# Tuning a nanobody against an AraC-type sugar-binding domain

The target is an AraC-type arabinose-binding/dimerisation domain-containing protein from Balneolales.

Target sequence: MAVRCEITYPSGDQFPERGILSETVHKNDHTALVVMHLAPGEELNEHTSKFPVWIQTMDGQGVLKTPTEEHEMRPGTWIFLNPSEEHAVYPSGDRILRFALVIMK

Starting nanobody, numbered sequentially along the chain, as is the target: EVQLVESGGGLVQAGESLRLSCAASGSISGIWLVGWYRQPPGKQREGVAAINSGGRIHYAESVKGRFAISKANAKNTVYLQMNSLRPEDTAVYYCKVLAAYEDYWGQGTQVTVSS

The two are predicted to dock like this:
Amino acid sequence: MAVRCEITYPSGDQFPERGILSETVHKNDHTALVVMHLAPGEELNEHTSKFPVWIQTMDGQGVLKTPTEEHEMRPGTWIFLNPSEEHAVYPSGDRILRFALVIMK
Amino acid sequence: EVQLVESGGGLVQAGESLRLSCAASGSISGIWLVGWYRQPPGKQREGVAAINSGGRIHYAESVKGRFAISKANAKNTVYLQMNSLRPEDTAVYYCKVLAAYEDYWGQGTQVTVSS
């Protein structure tokens, strides 16, 4: 079993102006580290996670919406979601919204 | 669990066409993106075409006008029509589904285009 060290670089260059891109940085039986890239005008529809999730906004701006709340996403913002917490994500402005997820299984 | 099985790859001559299929099995909920990626020999995997949850379609610049992505929801299947194939399209092609922050990948299908 080895120590993991991951370096994430912008991988959204494959679809730089449009679309949704996910990059699974690491995944094992205990955790998953994912970086998401959402171009302006894209959205992640309402959904839930089976596991608790930390979300950290890396770049751009957006809004995370739950049935009862809205949370602004700006670089440095951390949002925690309980399991089964319904939410959606909407980029705002004209830049790519890039955020990391730490999924704790 | 989601399992993805690609088919339709093979060896063809430049200028010919191939149609790739990706059949999904298992439970899929909260799908945000379905798409095709490829890994050319000795290169990084790159995006080819995708359909997001709103139906918006995206193509890599190198394939625009030649490739067409589509899906048949009733069959849980995504297609990639590849026309006017070139030797540089040679790669292992992967189907990908993004659902609720989880990536699901197929095993890949080889496409080889000879001149």
């Amino acid at each position: 079993m080895a120590v993991r060290c991951e370096i994430t670089y912008p991988s959204g260059d494959q679809f730089p102006e449009r679309g949704i891109l996910s990059e699974t940085v690491h995944k094992n039986d205990h955790t998953a580290l994912v970086v998401m890239h959402l171009a302006p005008g894209e959205e992640l529809n309402e959904h839930t996670s089976k596991f608790p999730v930390w979300i950290q906004t890396m770049d751009g701006q957006g809004v995370l919406k739950t049935p009862t709340e809205e949370h602004e996403m700006r670089p440095g913002t951390w949002i925690f979601l309980n399991p089964s917490e319904e939410h959606a994500v909407y980029p705002s402005g004209d830049r790519i919204l890039r955020f990391a997820l730490v999924i704790m299984k | 669990e989601v399992q993805l099985v690609e088919s339709g790859g093979g060896l063809v001559q430049a200028g010919e066409s191939l149609r790739l299929s990706c059949a999904a099995s298992g439970s899929i909920s909260g799908i945000w993106l379905v798409g095709w990626y490829r890994q050319p020999p000795g290169k990084q995997r790159e995006g080819v075409a995708a359909i997001n949850s709103g139906g918006r379609i995206h193509y890599a610049e190198s394939v625009k006008g030649r490739f067409a992505i589509s899906k048949a929801n009733a069959k849980n299947t995504v297609y990639l029509q590849m026309n006017s194939l070139r030797p540089e399209d040679t790669a292992v092609y992967y189907c990908k589904v993004l659902a609720a922050y989880e990536d699901y990948w197929g095993q890949g299908t080889q496409v080889t285009v000879s001149s």

All structures and effects described here come from computational prediction and may not reflect real binding.

## Across the three CDRs

Round 1 gives the binder glutamate in place of Trp32 in CDR1 and, in CDR3, methionine in place of Leu98, arginine in place of Tyr101 and aspartate in place of Glu102. The starting design has no reliable placement on the target, so these residues have no known partners. The variant's predicted affinity is lower, and the start remains the working design. The variant cannot be placed either, so contacts offer no explanation.

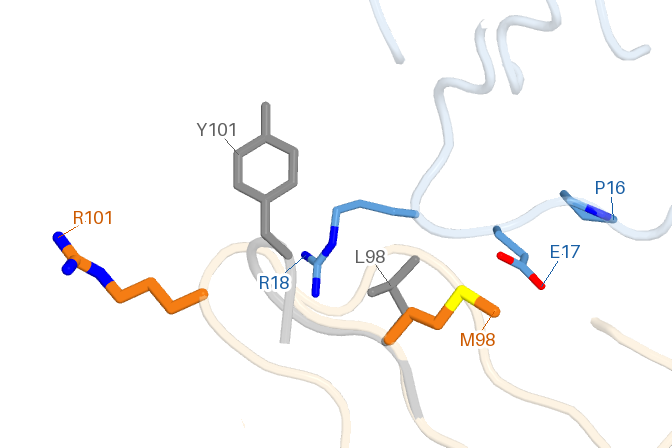
Arg101 and Met98 near the target's Pro16, Glu17 and Arg18, with the old binder laid onto the new pose; old side chains are gray, new ones orange and target residues blue. In every panel, a dashed line is a polar contact in that particular model; the text goes by what most predictions agree on, which may be fewer bonds.

Round 2 puts alanine in place of Leu33 in CDR1 and, in CDR2, glycine in place of Asn52, proline in place of Ile57 and glutamine in place of His58. None has an established contact. Carrying all four, the binder is about unchanged in predicted binding, and they are not kept. With both poses uncertain, a tie says little about these positions.

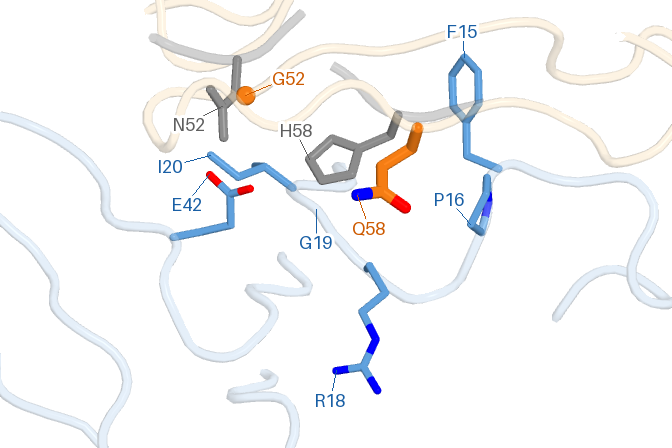
Gln58 and Gly52 with the target's Phe15, Pro16, Arg18, Gly19, Ile20 and Glu42.

## CDR3 and neighboring loops

Round 3 tries threonine in place of Leu98, whose partners are unknown. Taken on its own, the substitution appears to disfavor predicted binding and is dropped. No dependable pose emerges, though threonine's shorter, more polar side chain may be a poor stand-in for leucine.

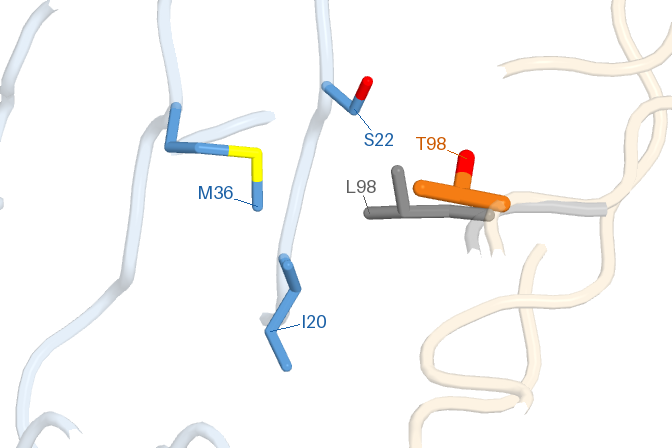
Threonine in place of Leu98, with the target's Ile20, Ser22 and Met36.

Round 4 puts serine in place of Ala100, a CDR3 residue with no assigned contact. Computed affinity for the target is roughly maintained, and alanine stays. The pose remains uncertain, and one added hydroxyl seems to matter little.

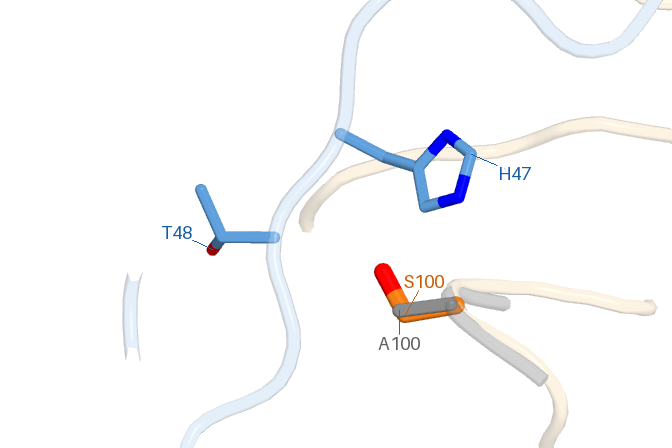
Serine in place of Ala100, with the target's His47 and Thr48.

Round 5 combines phenylalanine in place of Tyr59 in CDR2 with arginine in place of both Lys96 and Tyr101 in CDR3. The old residues have no defined partners. Predicted affinity decreases relative to the working design, so the set is discarded. There is no trustworthy interface to inspect, although this variant shares Arg101 with round 1.

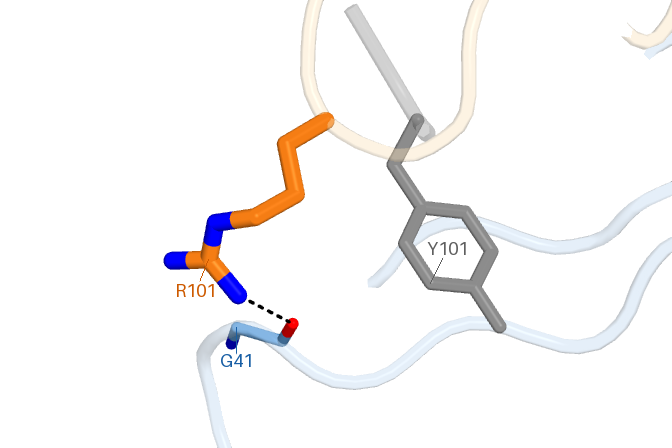
Arginine in place of Tyr101 near the target's Gly41, with the old binder laid onto the new pose.

Round 6 brings proline in place of Leu33, tyrosine in place of His58, and asparagine in place of both Tyr59 and Tyr101, all without known contacts. With these four, the binder is impaired in modelled binding, and none is retained. Its placement is unresolved, and any one substitution could be masking the effect of another.

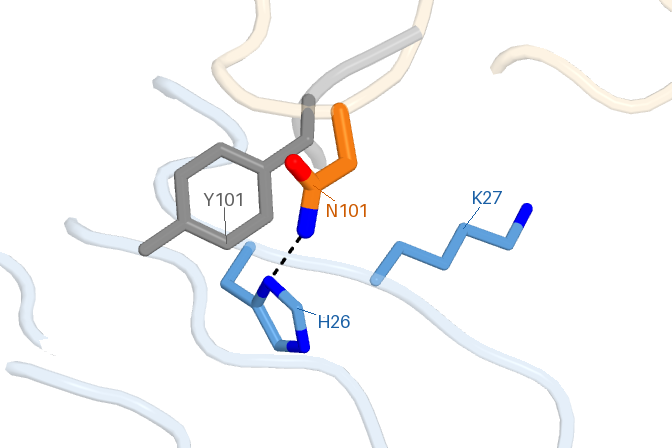
Asparagine in place of Tyr101 near the target's His26 and Lys27, with the old binder laid onto the new pose.

Round 7 tests tyrosine in place of Leu98, again with no starting contacts to consult. Alone, it is predicted to work against binding, and leucine stays. The pose is unsettled, but extra bulk apparently serves no better than the smaller threonine.

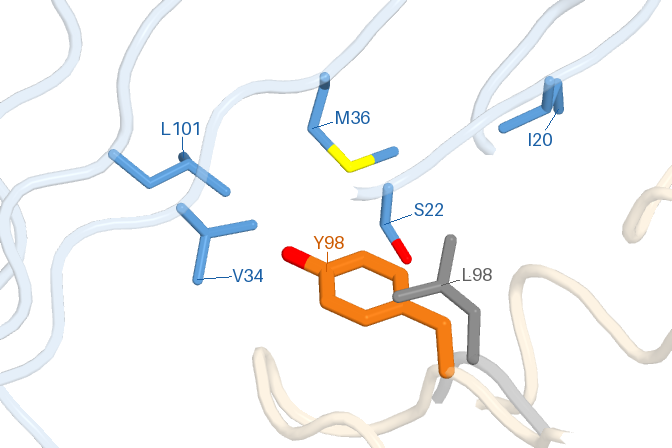
Tyrosine in place of Leu98, with the target's Ile20, Ser22, Val34, Met36 and Leu101.

Round 8 puts alanine in place of the same leucine. Expected affinity worsens, and the substitution is rejected. No firm contacts appear. Since alanine is also nonpolar, the inference is that leucine's size and shape matter as well as its hydrophobicity.

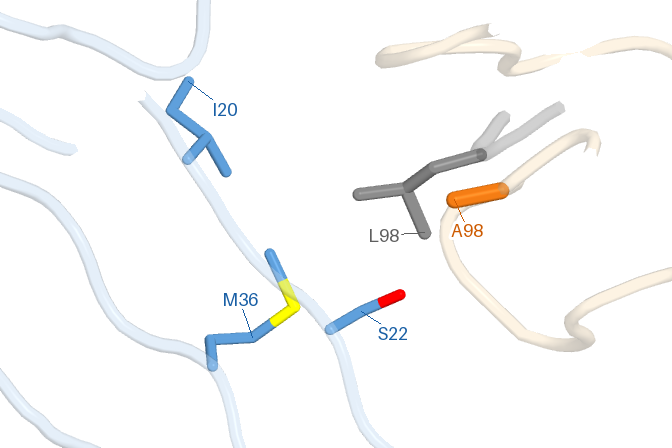
Alanine in place of Leu98, with the target's Ile20, Ser22 and Met36.

## CDR2 and its companion loops

Round 9 places tyrosine at CDR2's Arg56, with phenylalanine in place of Tyr101 and serine in place of Asp103 in CDR3. None of the originals has a known partner. Predicted affinity falls, and the working design stands. Phenylalanine removes only tyrosine's hydroxyl, but with two other substitutions and no reliable pose, that cannot be named as the cause.

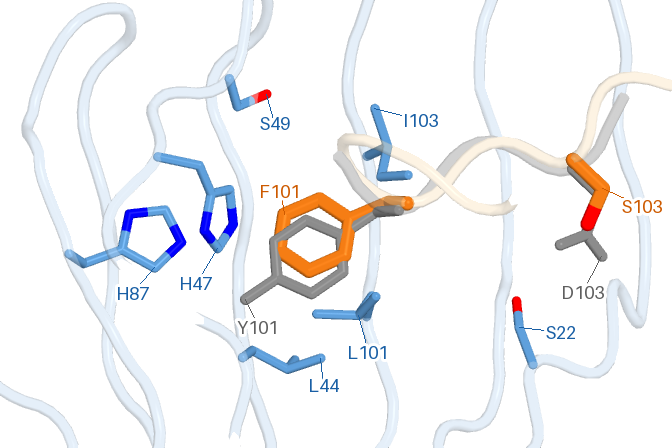
Phe101 and Ser103 with the target's Ser22, Leu44, His47, Ser49, His87, Leu101 and Ile103.

Round 10 uses threonine in place of Trp32, leucine in place of Ser53 and serine in place of His58, whose contacts are likewise undefined. Carrying them, the binder is weaker in predicted binding, and they are set aside. Losing two aromatic rings may cost packing surface, but no credible pose confirms it.

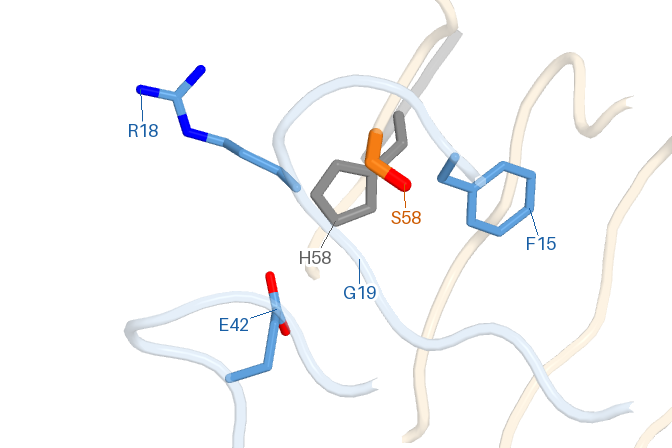
Serine in place of His58, with the target's Phe15, Arg18, Gly19 and Glu42.

Round 11 tries proline in place of Leu98, which has no assigned partner. By itself, it appears unfavorable for computed binding and is dropped. The pose is again uncertain. Proline restricts the backbone and, like the other single replacements, lacks leucine's shape.

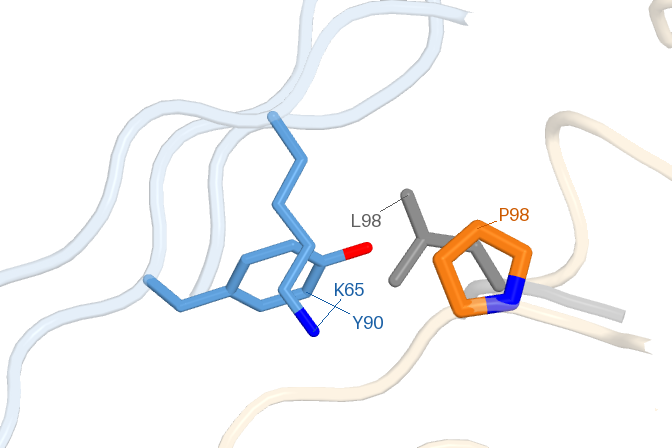
Proline in place of Leu98 near the target's Lys65 and Tyr90, with the old binder laid onto the new pose.

Round 12 puts arginine in place of Gly54, tyrosine in place of His58 and asparagine in place of Asp103, none with established contacts. Predicted affinity improves greatly, and this becomes the working design. The binder now has a well-defined pose. Arg54 lies against the target's Glu43, while Tyr58 rests on the target's Phe15 and Pro16 and hydrogen-bonds to its Glu42. Asn103 bonds to the backbone of the target's Ser22.

A positive side chain plausibly suits this acidic target loop, and tyrosine offers both a packing ring and a hydroxyl. The credit is shared, however, and Tyr58 did not rescue the combination in round 6.

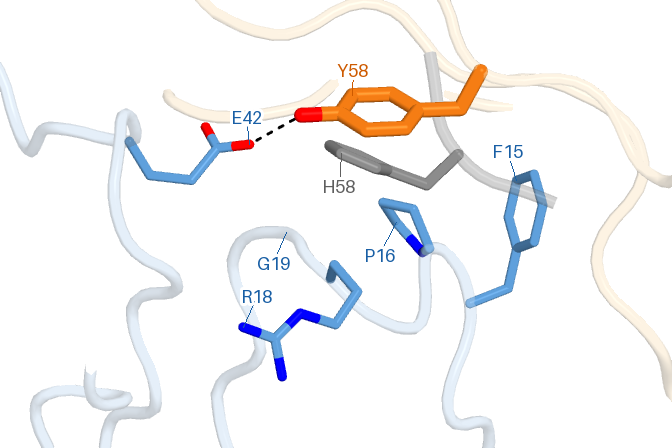
Tyrosine in place of His58, with the target's Phe15, Pro16, Arg18, Gly19 and Glu42.

Round 13 introduces asparagine in place of Ala100, which makes no consistent contact with the target. The variant's predicted affinity increases, and it is carried forward. Asn100 just grazes the target's His47 and Thr48, and the binder's Tyr58 gains packing on the target's Gly19. An amide may reach this polar loop better than alanine or serine, though such light contact only partly explains the gain.

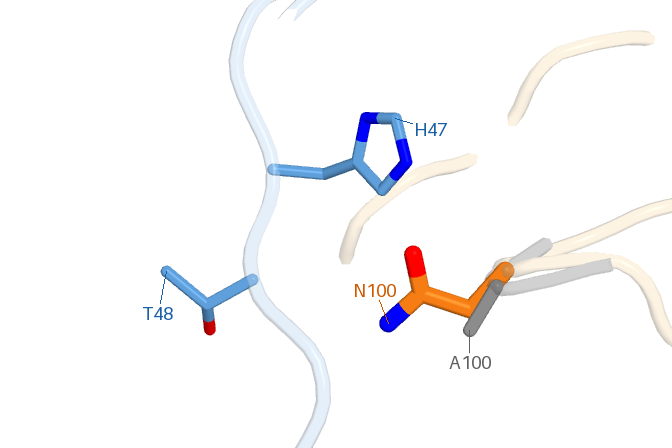
Asparagine in place of Ala100, with the target's His47 and Thr48.

## Along CDR3

Round 14 puts valine in place of Ala99 and aspartate in place of both Asn100 and Asn103. Ala99 has no lasting contact, Asn100 brushes the target's His47 and Thr48, and Asn103 bonds to its Ser22 backbone. With this trio, the binder is severely impaired in predicted binding, and the working design is unchanged.

Val99 finds no steady partner, Asp100 packs against the target's His47, Asp103 bonds to its Ser22, and the binder's Arg56 gains a salt bridge to its Glu42. However, the binder's Trp32 and Leu98 lose their packing on the target's Met36 and Ile20, respectively, and Tyr101 loses its backbone bond to the target's Ser22. Two added negative charges near an acidic surface may unseat CDR3, although valine could also contribute.

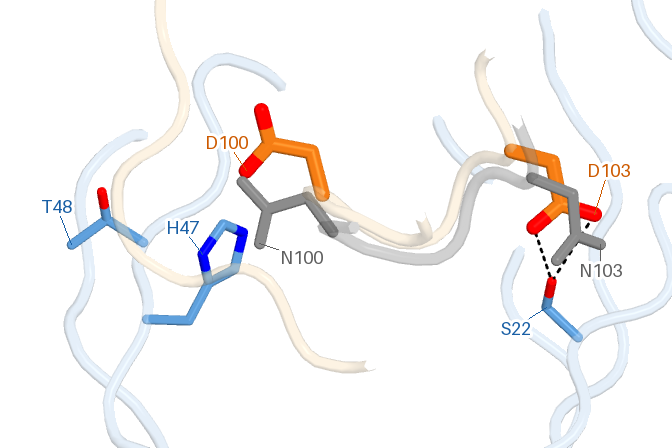
Asp100 and Asp103 with the target's Ser22, His47 and Thr48.

Round 15 has aspartate in place of Asn52, leucine in place of Arg54, proline in place of Lys96 and serine in place of Tyr101. Asn52 hydrogen-bonds to the target's Glu42, Arg54 packs and forms a salt bridge with its Glu43, and Lys96 skims its Phe15. Tyr101 nestles among the target's Met36, Leu44, His47, Phe99 and Leu101, bonding to His47 and, through its backbone, to Ser22.

Together, the substitutions appear strongly to disfavor predicted binding and are discarded. The defined pose disappears. Likely contributors are an acid beside the target's Glu42, the missing salt bridge and the loss of a well-packed ring, but they cannot be separated.

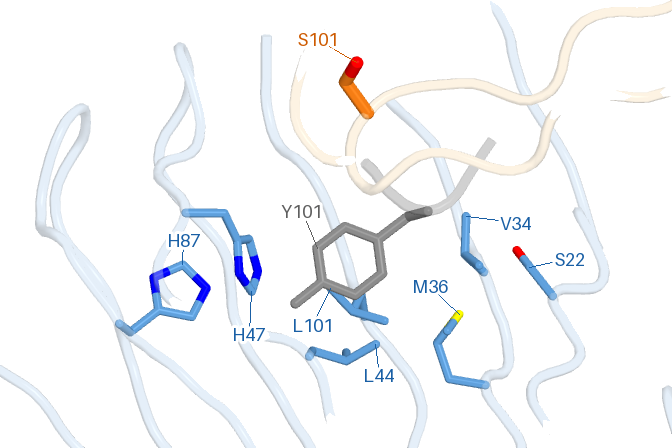
Serine in place of Tyr101 with the target's Ser22, Val34, Met36, Leu44, His47, His87 and Leu101, the variant laid onto the earlier design's pose.

## CDR1, CDR2 and their surroundings

Round 16 tries asparagine in place of Gly30, a CDR1 residue with no steady target contact. Modelled affinity worsens sharply, and glycine stays. Asn30 packs against the target's His47, and the binder's Tyr58 gains packing and a backbone bond at the target's Arg18. Meanwhile, the binder's Leu33 and Tyr58 leave the target's Pro16, and framework Tyr37 loses its bond to the target's Phe15 backbone. With these neighbors, the new side chain seems to shift the binder off established contacts.

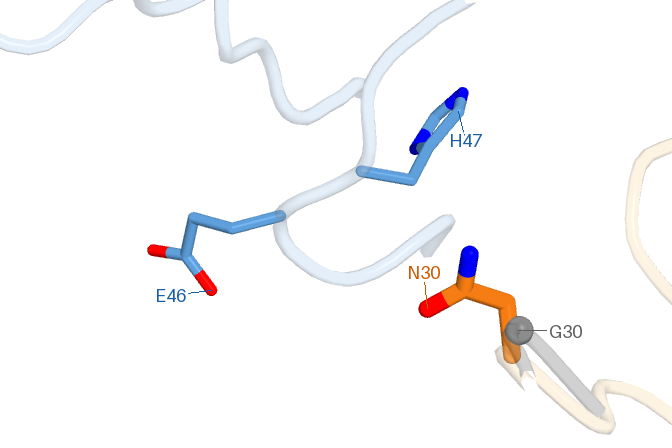
Asparagine in place of Gly30, with the target's Glu46 and His47.

Round 17 puts glycine in place of Arg54, tryptophan in place of Tyr59 and glutamate in place of Leu98. Arg54 pairs with the target's Glu43, Tyr59 lightly meets its Phe15, and Leu98 lies against its Ile20 and Ser22. Predicted affinity drops steeply, and the variant is rejected. No reliable pose survives. Removing a salt bridge and pressing a charge against isoleucine could each do harm, and tryptophan's part is unknown.

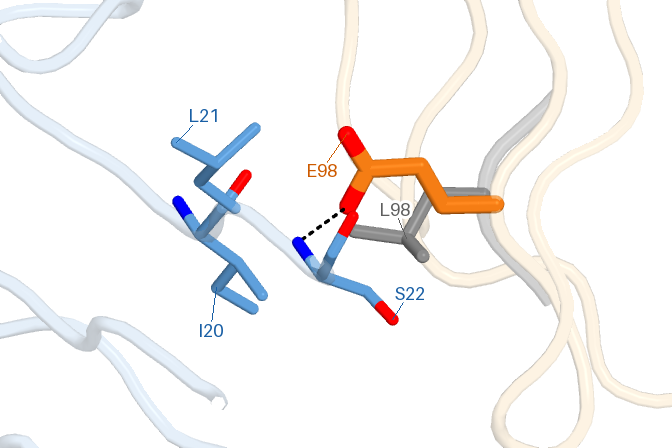
Glutamate in place of Leu98, with the target's Ile20, Leu21 and Ser22.

Round 18 tests glutamine in place of Tyr58, which covers the target's Phe15, Pro16 and Gly19 and bonds to its Glu42. Carrying it, the binder is much poorer in predicted binding, so tyrosine stays. Gln58 packs only against the target's Arg18. The binder's Arg56 gains a salt bridge to the target's Glu42, but Leu33 and Tyr37 lose their holds on the target's Pro16 and Phe15. This isolated change suggests that tyrosine's broad ring anchors the loop in a way a flexible amide cannot.

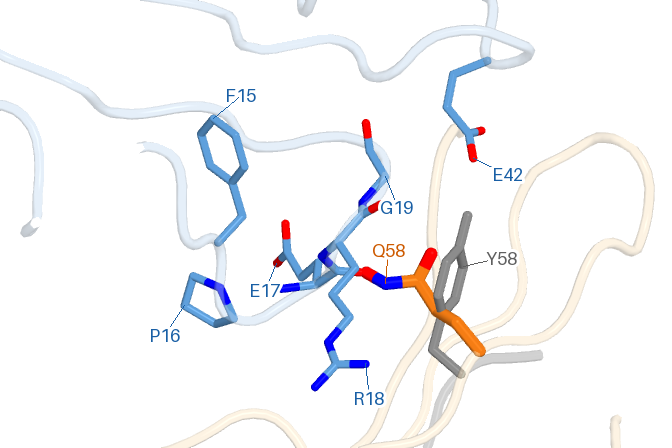
Glutamine in place of Tyr58, with the target's Phe15, Pro16, Glu17, Arg18, Gly19 and Glu42.

Round 19 combines asparagine in place of Gly30, methionine in place of Leu33, serine in place of Asn52 and tyrosine in place of Ala99. Gly30 and Ala99 have no steady partners, Leu33 touches the target's Pro16, and Asn52 bonds to its Glu42. Taken together, these appear to favor predicted binding, and all are kept.

Asn30 now hydrogen-bonds to the target's Asn45 and Glu46 backbone. Met33 spans the target's Pro16 and Ile20, Ser52 preserves the bond to its Glu42, and Tyr99 makes no consistent contact. The binder's Trp32 and Ala50 gain packing on the target's Ile20 and Pro16, respectively, and Arg56 bonds to its Pro40 backbone. Asn30 alone was predicted to be harmful, so its effect seems to depend on its companions. Flexible methionine may accommodate it, but no variant isolates that.

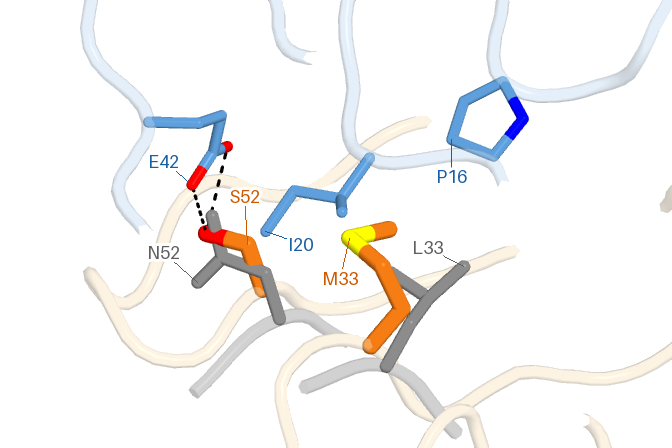
Met33 and Ser52 with the target's Pro16, Ile20 and Glu42.

## What this target wants

The round 19 design is the best overall, with a confidently modelled interface and far better predicted binding than the start.

Its sequence: EVQLVESGGGLVQAGESLRLSCAASGSISNIWMVGWYRQPPGKQREGVAAISSRGRIYYAESVKGRFAISKANAKNTVYLQMNSLRPEDTAVYYCKVLYNYENYWGQGTQVTVSS

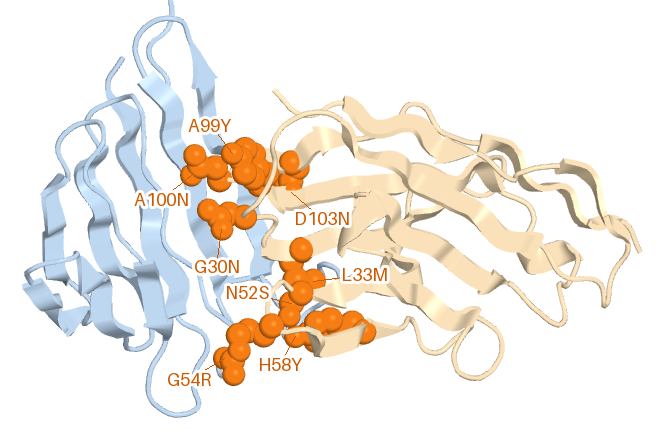
The whole final complex, with the target pale blue, the binder pale orange and side chains that differ from the start as orange spheres.

The predictions favor aromatic and hydrophobic groups at the heart of the interface. The binder's Tyr58 covers the target loop from Phe15 to Gly19, supported by Met33, Tyr37 and Ala50. Trp32 and Tyr101 share the target's Met36, Leu44 and His47, while Leu98 lies along the target strand from Ile20 to Ser22. Single substitutions support Tyr58 and Leu98 most directly. Every variant lacking Trp32 or Tyr101 is also predicted to bind less well, though each carries other changes.

Around this core, the predictions favor positive or neutral polar side chains. The binder's Ser52, Arg54 and Arg56 engage the acidic target loop from Pro40 to Glu43. Asn100 and Asn103 bond to the target backbone at Thr48 and Ser22, and Asn30 reaches the target's Asn45 and Glu46, but is favored only alongside its round 19 companions.

The predictions argue against replacing the aromatic anchors, reshaping Leu98 or losing Arg54, and, more tentatively, against acids at binder positions 52, 98, 100 and 103. They also disfavor gaining a peripheral contact at the cost of the hold on the target's Phe15, Pro16 and Ile20.